# Tuning a minibinder against a DUF1987 protein

The target is a DUF1987 domain-containing protein from Bacteroidota.

Target sequence: MESIQISATENSPEINFNINEGLFIIKGKSIVSEVDKFYAPILDWLQEFQTKATSEINFIFDLEYFNIFSSKRILFILYTLSDIRARGIDVRVTWYFSMEDDDMKEVGEDYACMVNIPFDFISKSVAHELI

Starting binder sequence: MDEKELRKRVMEILAKMSDDVLEKIIKLLVKKDGGDDDSEEDSVKDLKRLLDALEEFLEEVSDDDGSDEEVIEAFIKYLKR

None of these binders was made or assayed, so every structure and outcome is a prediction.

## Variant 1: A15G + E23K

Binder A15, in helix 1, grazed target K72, L75 and F76, while E23 in helix 2 rested against target F69. With glycine and lysine in their places, the design ranked about the same, and the starting binder remained the parent. Both new residues kept the old contacts, suggesting that charge matters little at position 23.

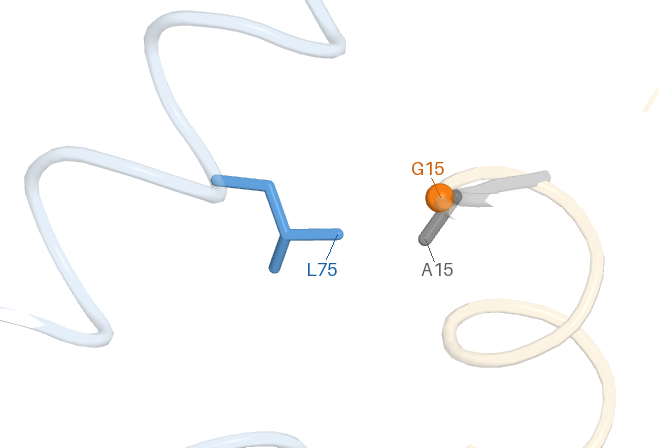
A15G beside target L75, with the old side chain in gray, the new in orange and target residues in blue. Here and below, any dashes link polar atoms that lie close in one sampled model; some don't hold up in repeat predictions, and the text doesn't count them.

## Variant 2: L22I + L47I

Two binder leucines became isoleucines. L22 in helix 2 had touched target I68 and K72, and L47 in helix 3 had touched target F66, I68, S71 and V107. Computed binding went down, and the pair was dropped.

I22 no longer reached target K72, which also lost its salt bridge to binder D19, and I47 lost target V107. Isoleucine branches closer to the backbone than leucine, a shape that may fit one or both sites less well.

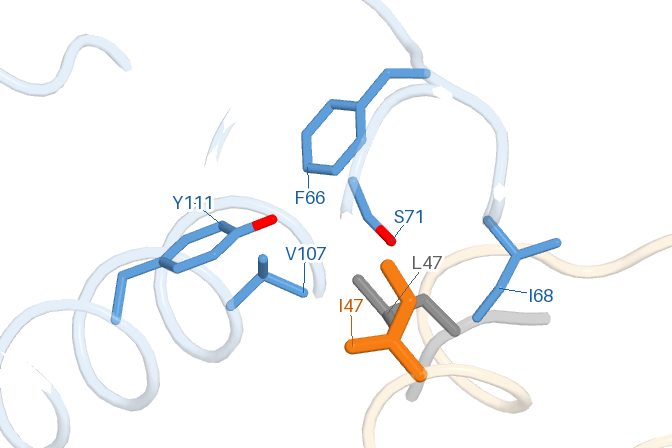
L47I among target F66, I68, S71, V107 and Y111.

## Variant 3: M11F + S43G

M11 in the binder's first helix lay against target D110, Y111 and M114, and loop residue S43 met target N67. This variant ranked better and became the parent.

F11 kept methionine's partners and added target L75, while binder L47 gained target Y111. G43 only skimmed the target loop from F66 to I68. The aromatic ring probably filled its largely hydrophobic site more fully, although glycine's flexibility could also have helped.

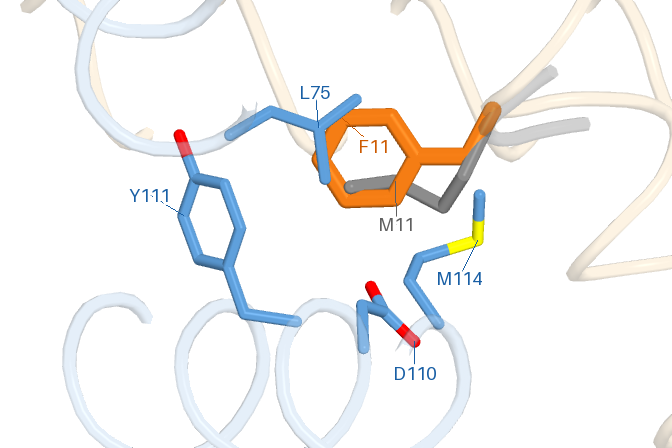
M11F with target L75, D110, Y111 and M114.

## Variant 4: K4R + R7M

In binder helix 1, K4 had brushed target C113, and R7 had formed a salt bridge with target D110. Changing both was expected to enhance affinity, so the pair was carried forward.

R4 hydrogen-bonded to the target backbone at C113 and V115, and M7 settled against target D110, C113 and M114. Arginine can donate hydrogen bonds to several carbonyls at once, and methionine suits nonpolar neighbors. Together they apparently outweighed the lost salt bridge.

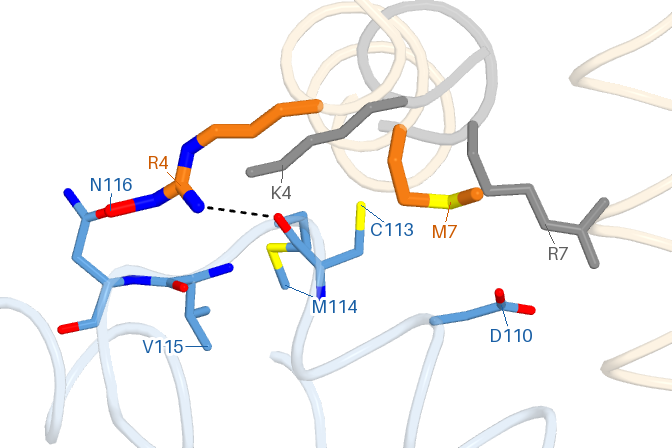
R7M and K4R near target D110, C113, M114, V115 and N116.

## Variant 5: E3N + E40N + K48E

Binder E3 lightly touched target C113, loop residue E40 had no lasting partner, and K48 in helix 3 leaned on target E106 and V107. The ranking hardly moved, and the parent stayed.

The asparagines added no contacts, and E48 put a negative charge near target D103 and E106. That looks repulsive, so the contacts do not explain the lack of a penalty.

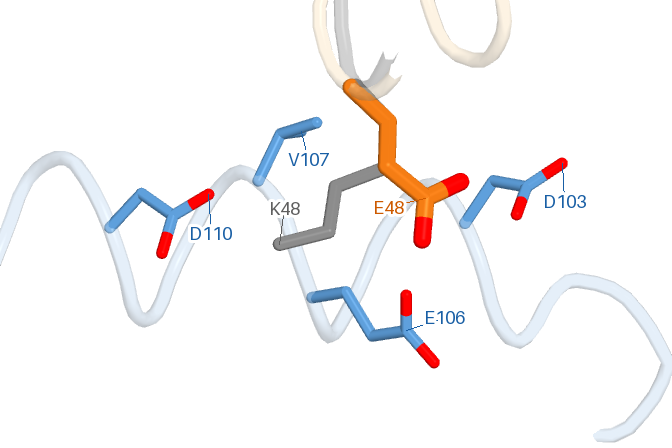
K48E facing target D103, E106, V107 and D110.

## Variant 6: D19M + V44R

D19 in binder helix 2 formed salt bridges with target K72 and R73, touched F69 and sat near the like-charged D36. Binder V44, in helix 3, nestled among target Y65, F66, D103, M104 and V107. Computed binding fell sharply, and both changes were discarded.

M19 touched target V35 and F69 but gave up the salt bridges. R44 kept valine's neighbors and paired with target D101, while binder M7 and L47 lost contacts. Removing a well-placed charge, crowding a long charged residue into a mostly nonpolar site, or both could explain the drop.

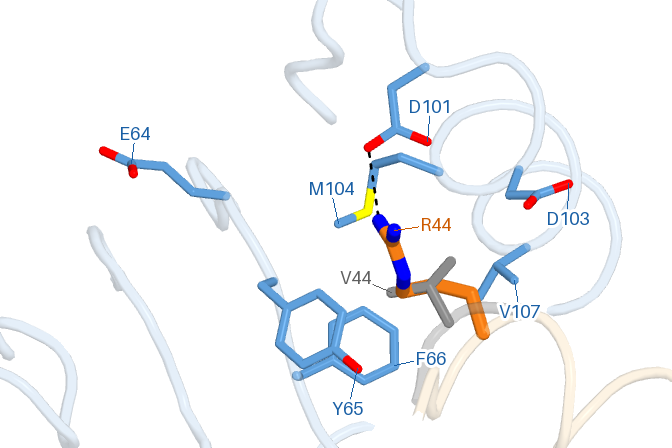
V44R amid target E64, Y65, F66, D101, D103, M104 and V107.

## Variant 7: D42F + E55A

Neither D42 in the binder's loop nor E55 in helix 3 had engaged the target consistently. Replacing them raised computed binding and gave a new parent.

F42 lay against target I68, and their backbones shared a hydrogen bond, while A55 still had no partner. The new loop contact seems the likelier cause, though shedding negative charge could also help against a partly acidic surface.

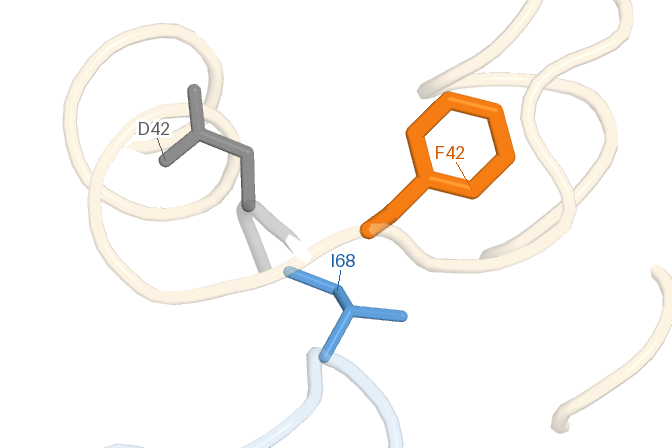
D42F beside target I68, with the old binder laid onto the new pose.

## Variant 8: R4K + K45R

In this parent's model, binder R4 only skimmed target C113 through N116, and K45 in helix 3 touched target D103. The variant ranked level with the parent and was not kept.

K4 touched target C113 and hydrogen-bonded to N116, and R45 made a salt bridge with target D103. Such polar contacts compete with water, which may explain why they brought no net gain.

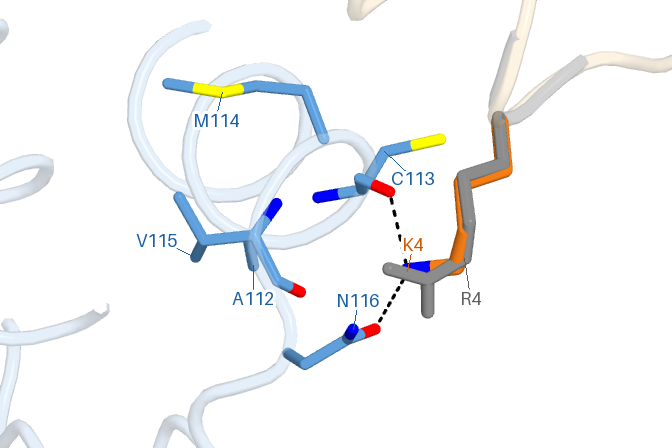
R4K alongside target A112, C113, M114, V115 and N116.

## Variant 9: A15G + K27I

Binder A15 sat at the fringe of target K72, L75 and F76, and K27 in helix 2 had no regular partner. Predicted affinity was essentially unchanged, leaving the parent in place. G15 remained marginal and I27 found no contact, so neither side chain appeared to carry much of the interface.

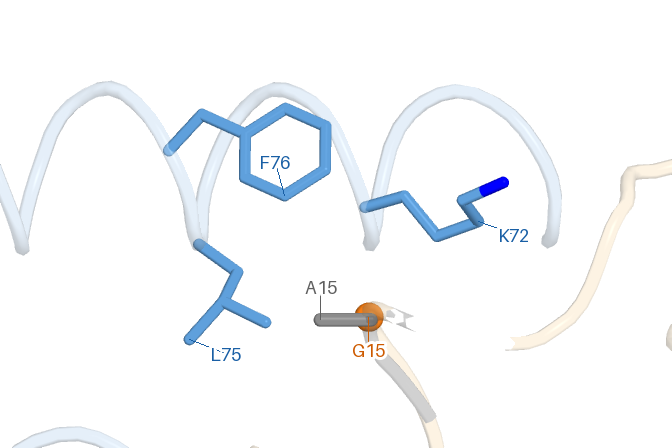
A15G near target K72, L75 and F76.

## Variant 10: E3Q + F11Y

Binder E3 rested on target C113, and F11 sat among target L75, D110, Y111 and M114. These changes were expected to reduce affinity and were left behind.

Q3 lost its contact. Y11 hydrogen-bonded to target D110 but let go of L75, and binder M7 and L14 also lost contacts. Accommodating the hydroxyl may have disturbed packing along helix 1, though E3Q could share the blame.

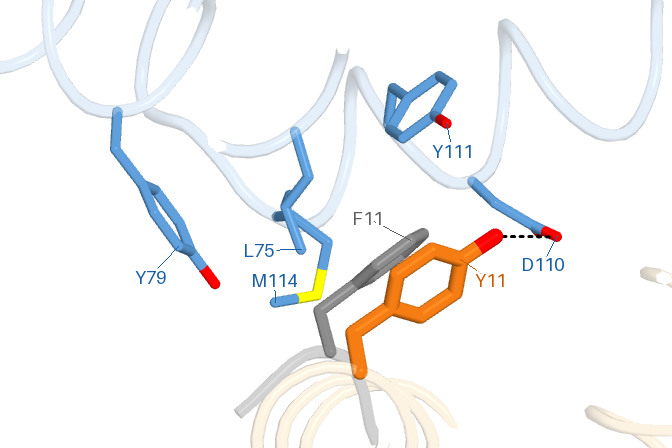
F11Y with target L75, Y79, D110, Y111 and M114.

## Variant 11: K8H + L14P

In binder helix 1, K8 had touched target M114, and L14 had touched target K72. The variant ranked far worse, so the parent was retained.

H8 kept target M114 and hydrogen-bonded to the backbone of C113. P14 scarcely reached target K72, and binder L47 lost target F66 and S71. Proline is the main suspect, since it lacks the backbone NH that a helix relies on.

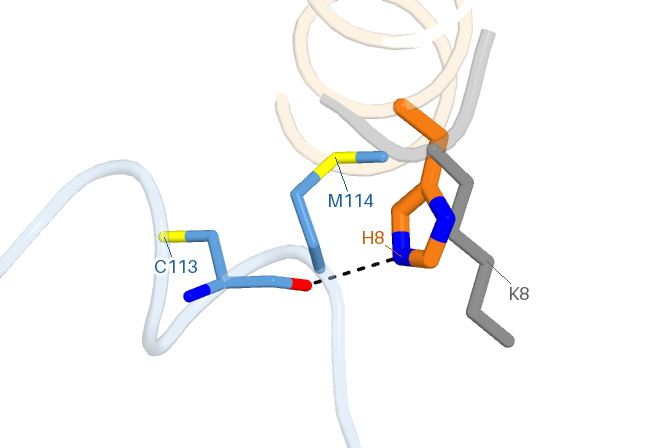
K8H next to target C113 and M114.

## Variant 12: D2T + L14Q + K45R

D2, near the binder's N terminus, had no stable contact, while L14 met target K72 and K45 met target D103. Computed binding dropped steeply, and none of the changes was kept.

T2 remained unengaged and R45 paired with target D103. Q14 only grazed target S71, and binder D19 and L22 both lost target K72. Since K45R was tolerated in variant 8, L14Q is the likelier cause. Leucine may brace the helices here in a way that neither glutamine nor proline can.

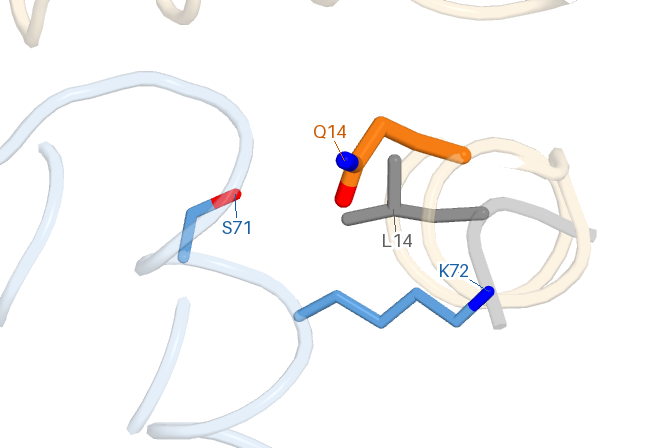
L14Q near target S71 and K72.

## Variant 13: E41Y + K48V + L51F

Binder loop residue E41 brushed target I31 and Y65. In helix 3, K48 touched target E106 and V107 and formed a salt bridge with D110, which binder L51 also contacted. The ranking stayed about even, and the parent stood.

Y41 lay against target I31, Y65 and N67, V48 against D103 and E106, and F51 against D110. Extra packing by the loop may have offset the lost salt bridge.

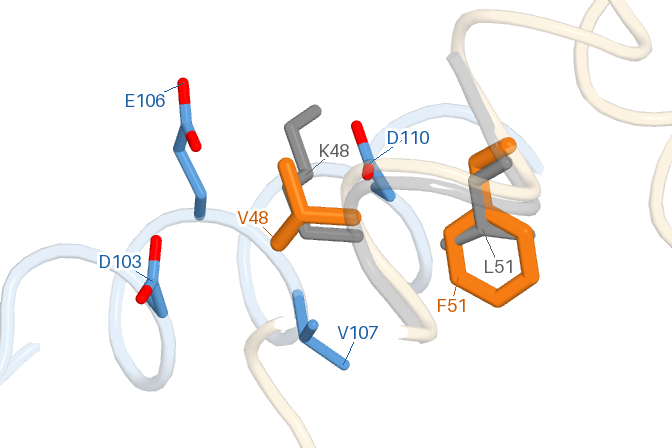
K48V and L51F opposite target D103, E106, V107 and D110.

## Variant 14: K8Q + A15G + D33L

Binder K8 leaned on target M114, A15 grazed target K72, L75 and F76, and D33 in helix 2 had no persistent contact. Computed binding went up, and all three changes passed into the new parent.

Q8 still touched target M114 and added a hydrogen bond to its backbone, while G15 and L33 gained nothing. That bond is a plausible reason, as A15G had appeared earlier without benefit, but an indirect effect of D33L remains possible.

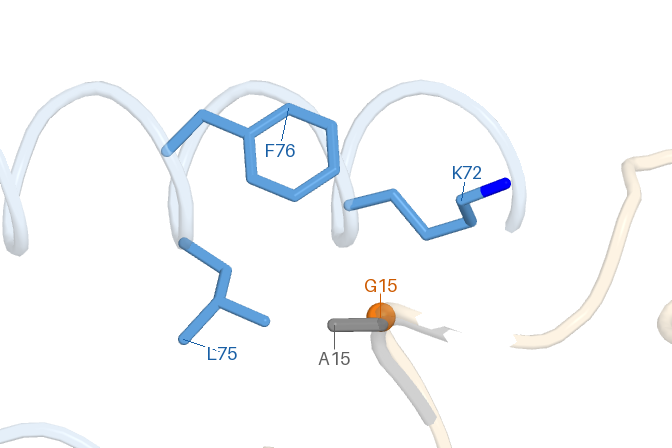
A15G with target K72, L75 and F76.

## Variant 15: I26M + K45R

I26 in binder helix 2 contacted target I68, and K45 contacted target D103. The result ranked alongside the parent and did not replace it. M26 preserved the contact with target I68, suggesting that either hydrophobic residue can serve. R45 again formed a salt bridge with target D103 without evident benefit.

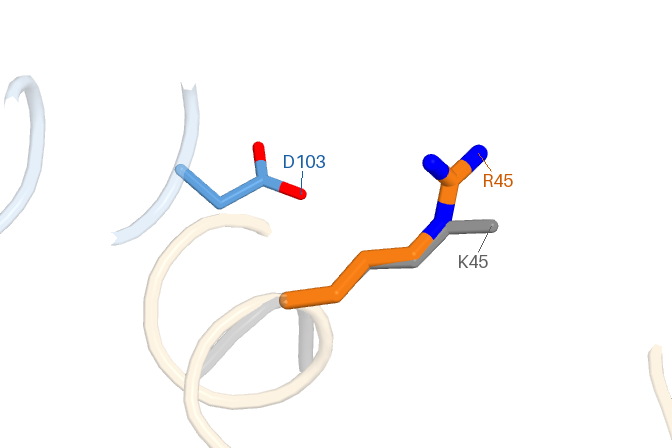
K45R beside target D103.

## Variant 16: Q8W + F42I

Binder Q8 and F42 touched target M114 and I68 respectively, each also hydrogen-bonding to its partner's backbone. Swapping in tryptophan and isoleucine lowered computed binding, and the parent was kept.

W8 reached target Y79 and M114 but lost the hydrogen bond, whereas I42 retained both interactions with target I68. The cost could lie in tryptophan's bulk and missing bond, or in isoleucine's smaller surface.

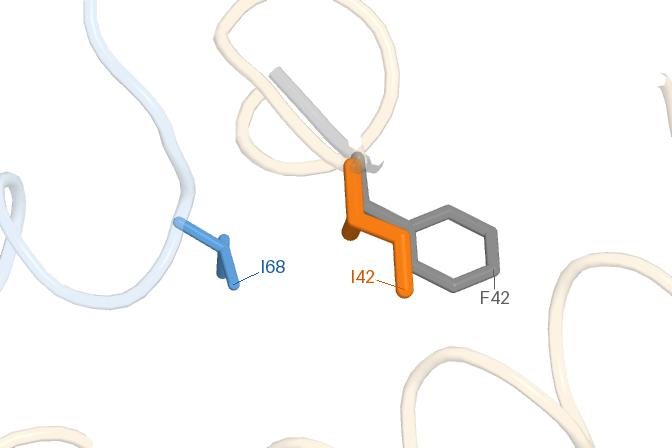
F42I against target I68.

## Variant 17: R4K + K45R + L47V

Binder R4 hydrogen-bonded to the target backbone at C113 and V115, K45 touched target D103, and L47 sat against target F66, S71 and V107. Predicted affinity held roughly steady, so the changes were not adopted.

K4 found target M114 and N116, and R45 stayed on target D103. V47 traded target F66 for I68 while keeping S71 and V107. A smaller branched side chain thus seemed acceptable here, which casts some suspicion on L22I in variant 2.

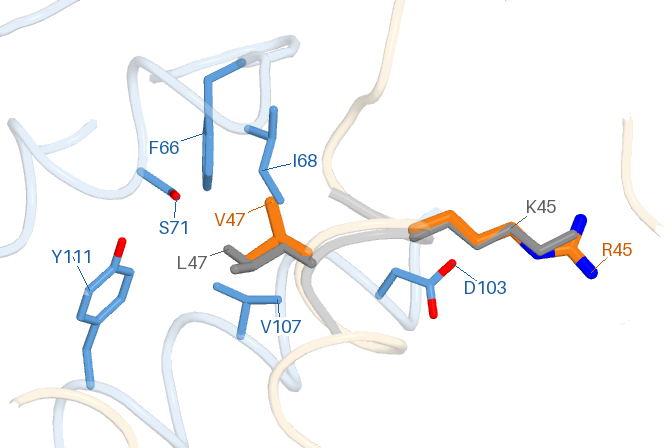
L47V and K45R with target F66, I68, S71, D103, V107 and Y111.

## Variant 18: E41Q + L47G

Binder E41 hydrogen-bonded to target N67, and L47 occupied the space between target F66, S71 and V107. This pair ranked far worse and was rejected.

Q41 lost the hydrogen bond, G47 merely grazed target I68, and binder Q8 and I26 lost interactions too. Unlike valine, glycine probably left a cavity and loosened helix 3, although E41Q may have contributed.

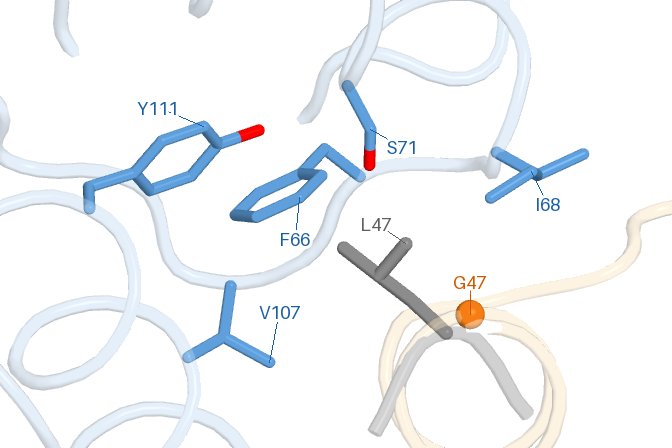
L47G among target F66, I68, S71, V107 and Y111.

## The resulting design

Variant 14 was the best overall and ranked far better than the start, with a confidently predicted interface. It carried K4R + R7M + K8Q + M11F + A15G + D33L + D42F + S43G + E55A.

Final binder sequence: MDERELMQRVFEILGKMSDDVLEKIIKLLVKKLGGDDDSEEFGVKDLKRLLDALAEFLEEVSDDDGSDEEVIEAFIKYLKR

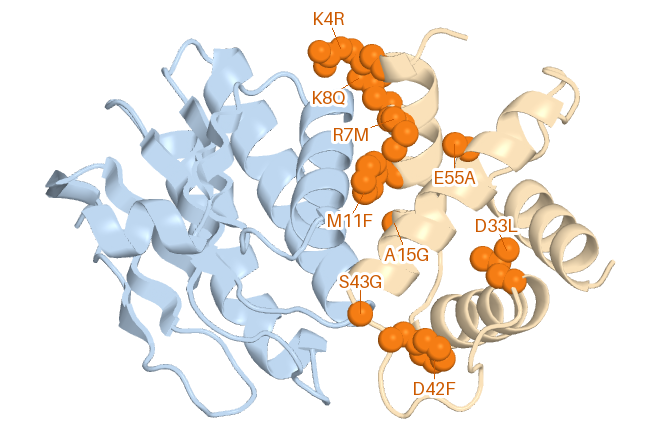
The whole final complex, with the target in pale blue, the binder in pale orange and side chains that differ from the start as orange spheres.

## What this target wants

Because changes always came in groups, preferences at single positions are inferences. The predictions favor a hydrophobic center: phenylalanine at binder position 11 against target L75, Y111 and M114, methionine at 7, and valine at 44 with leucine or valine at 47 near target V107. Binder L22, isoleucine or methionine at 26, and F42 gather around target I68, with G43 alongside in the loop.

Around that center, they favor hydrogen-bond donors for the target stretch from C113 to N116, namely arginine or lysine at binder position 4 and glutamine at 8. They also favor keeping binder D19 opposite target K72 and R73, and leucine at 14. Binder positions 15, 23, 45 and 48 appeared more forgiving.

The predictions argue most strongly against proline or glutamine at 14, glycine at 47 and the D19M + V44R pair. Designs with F11Y, L22I + L47I or Q8W + F42I also ranked lower. Several of these gained a hydrogen bond or salt bridge, so the predictions favor adding polar contacts only where the existing fit is preserved.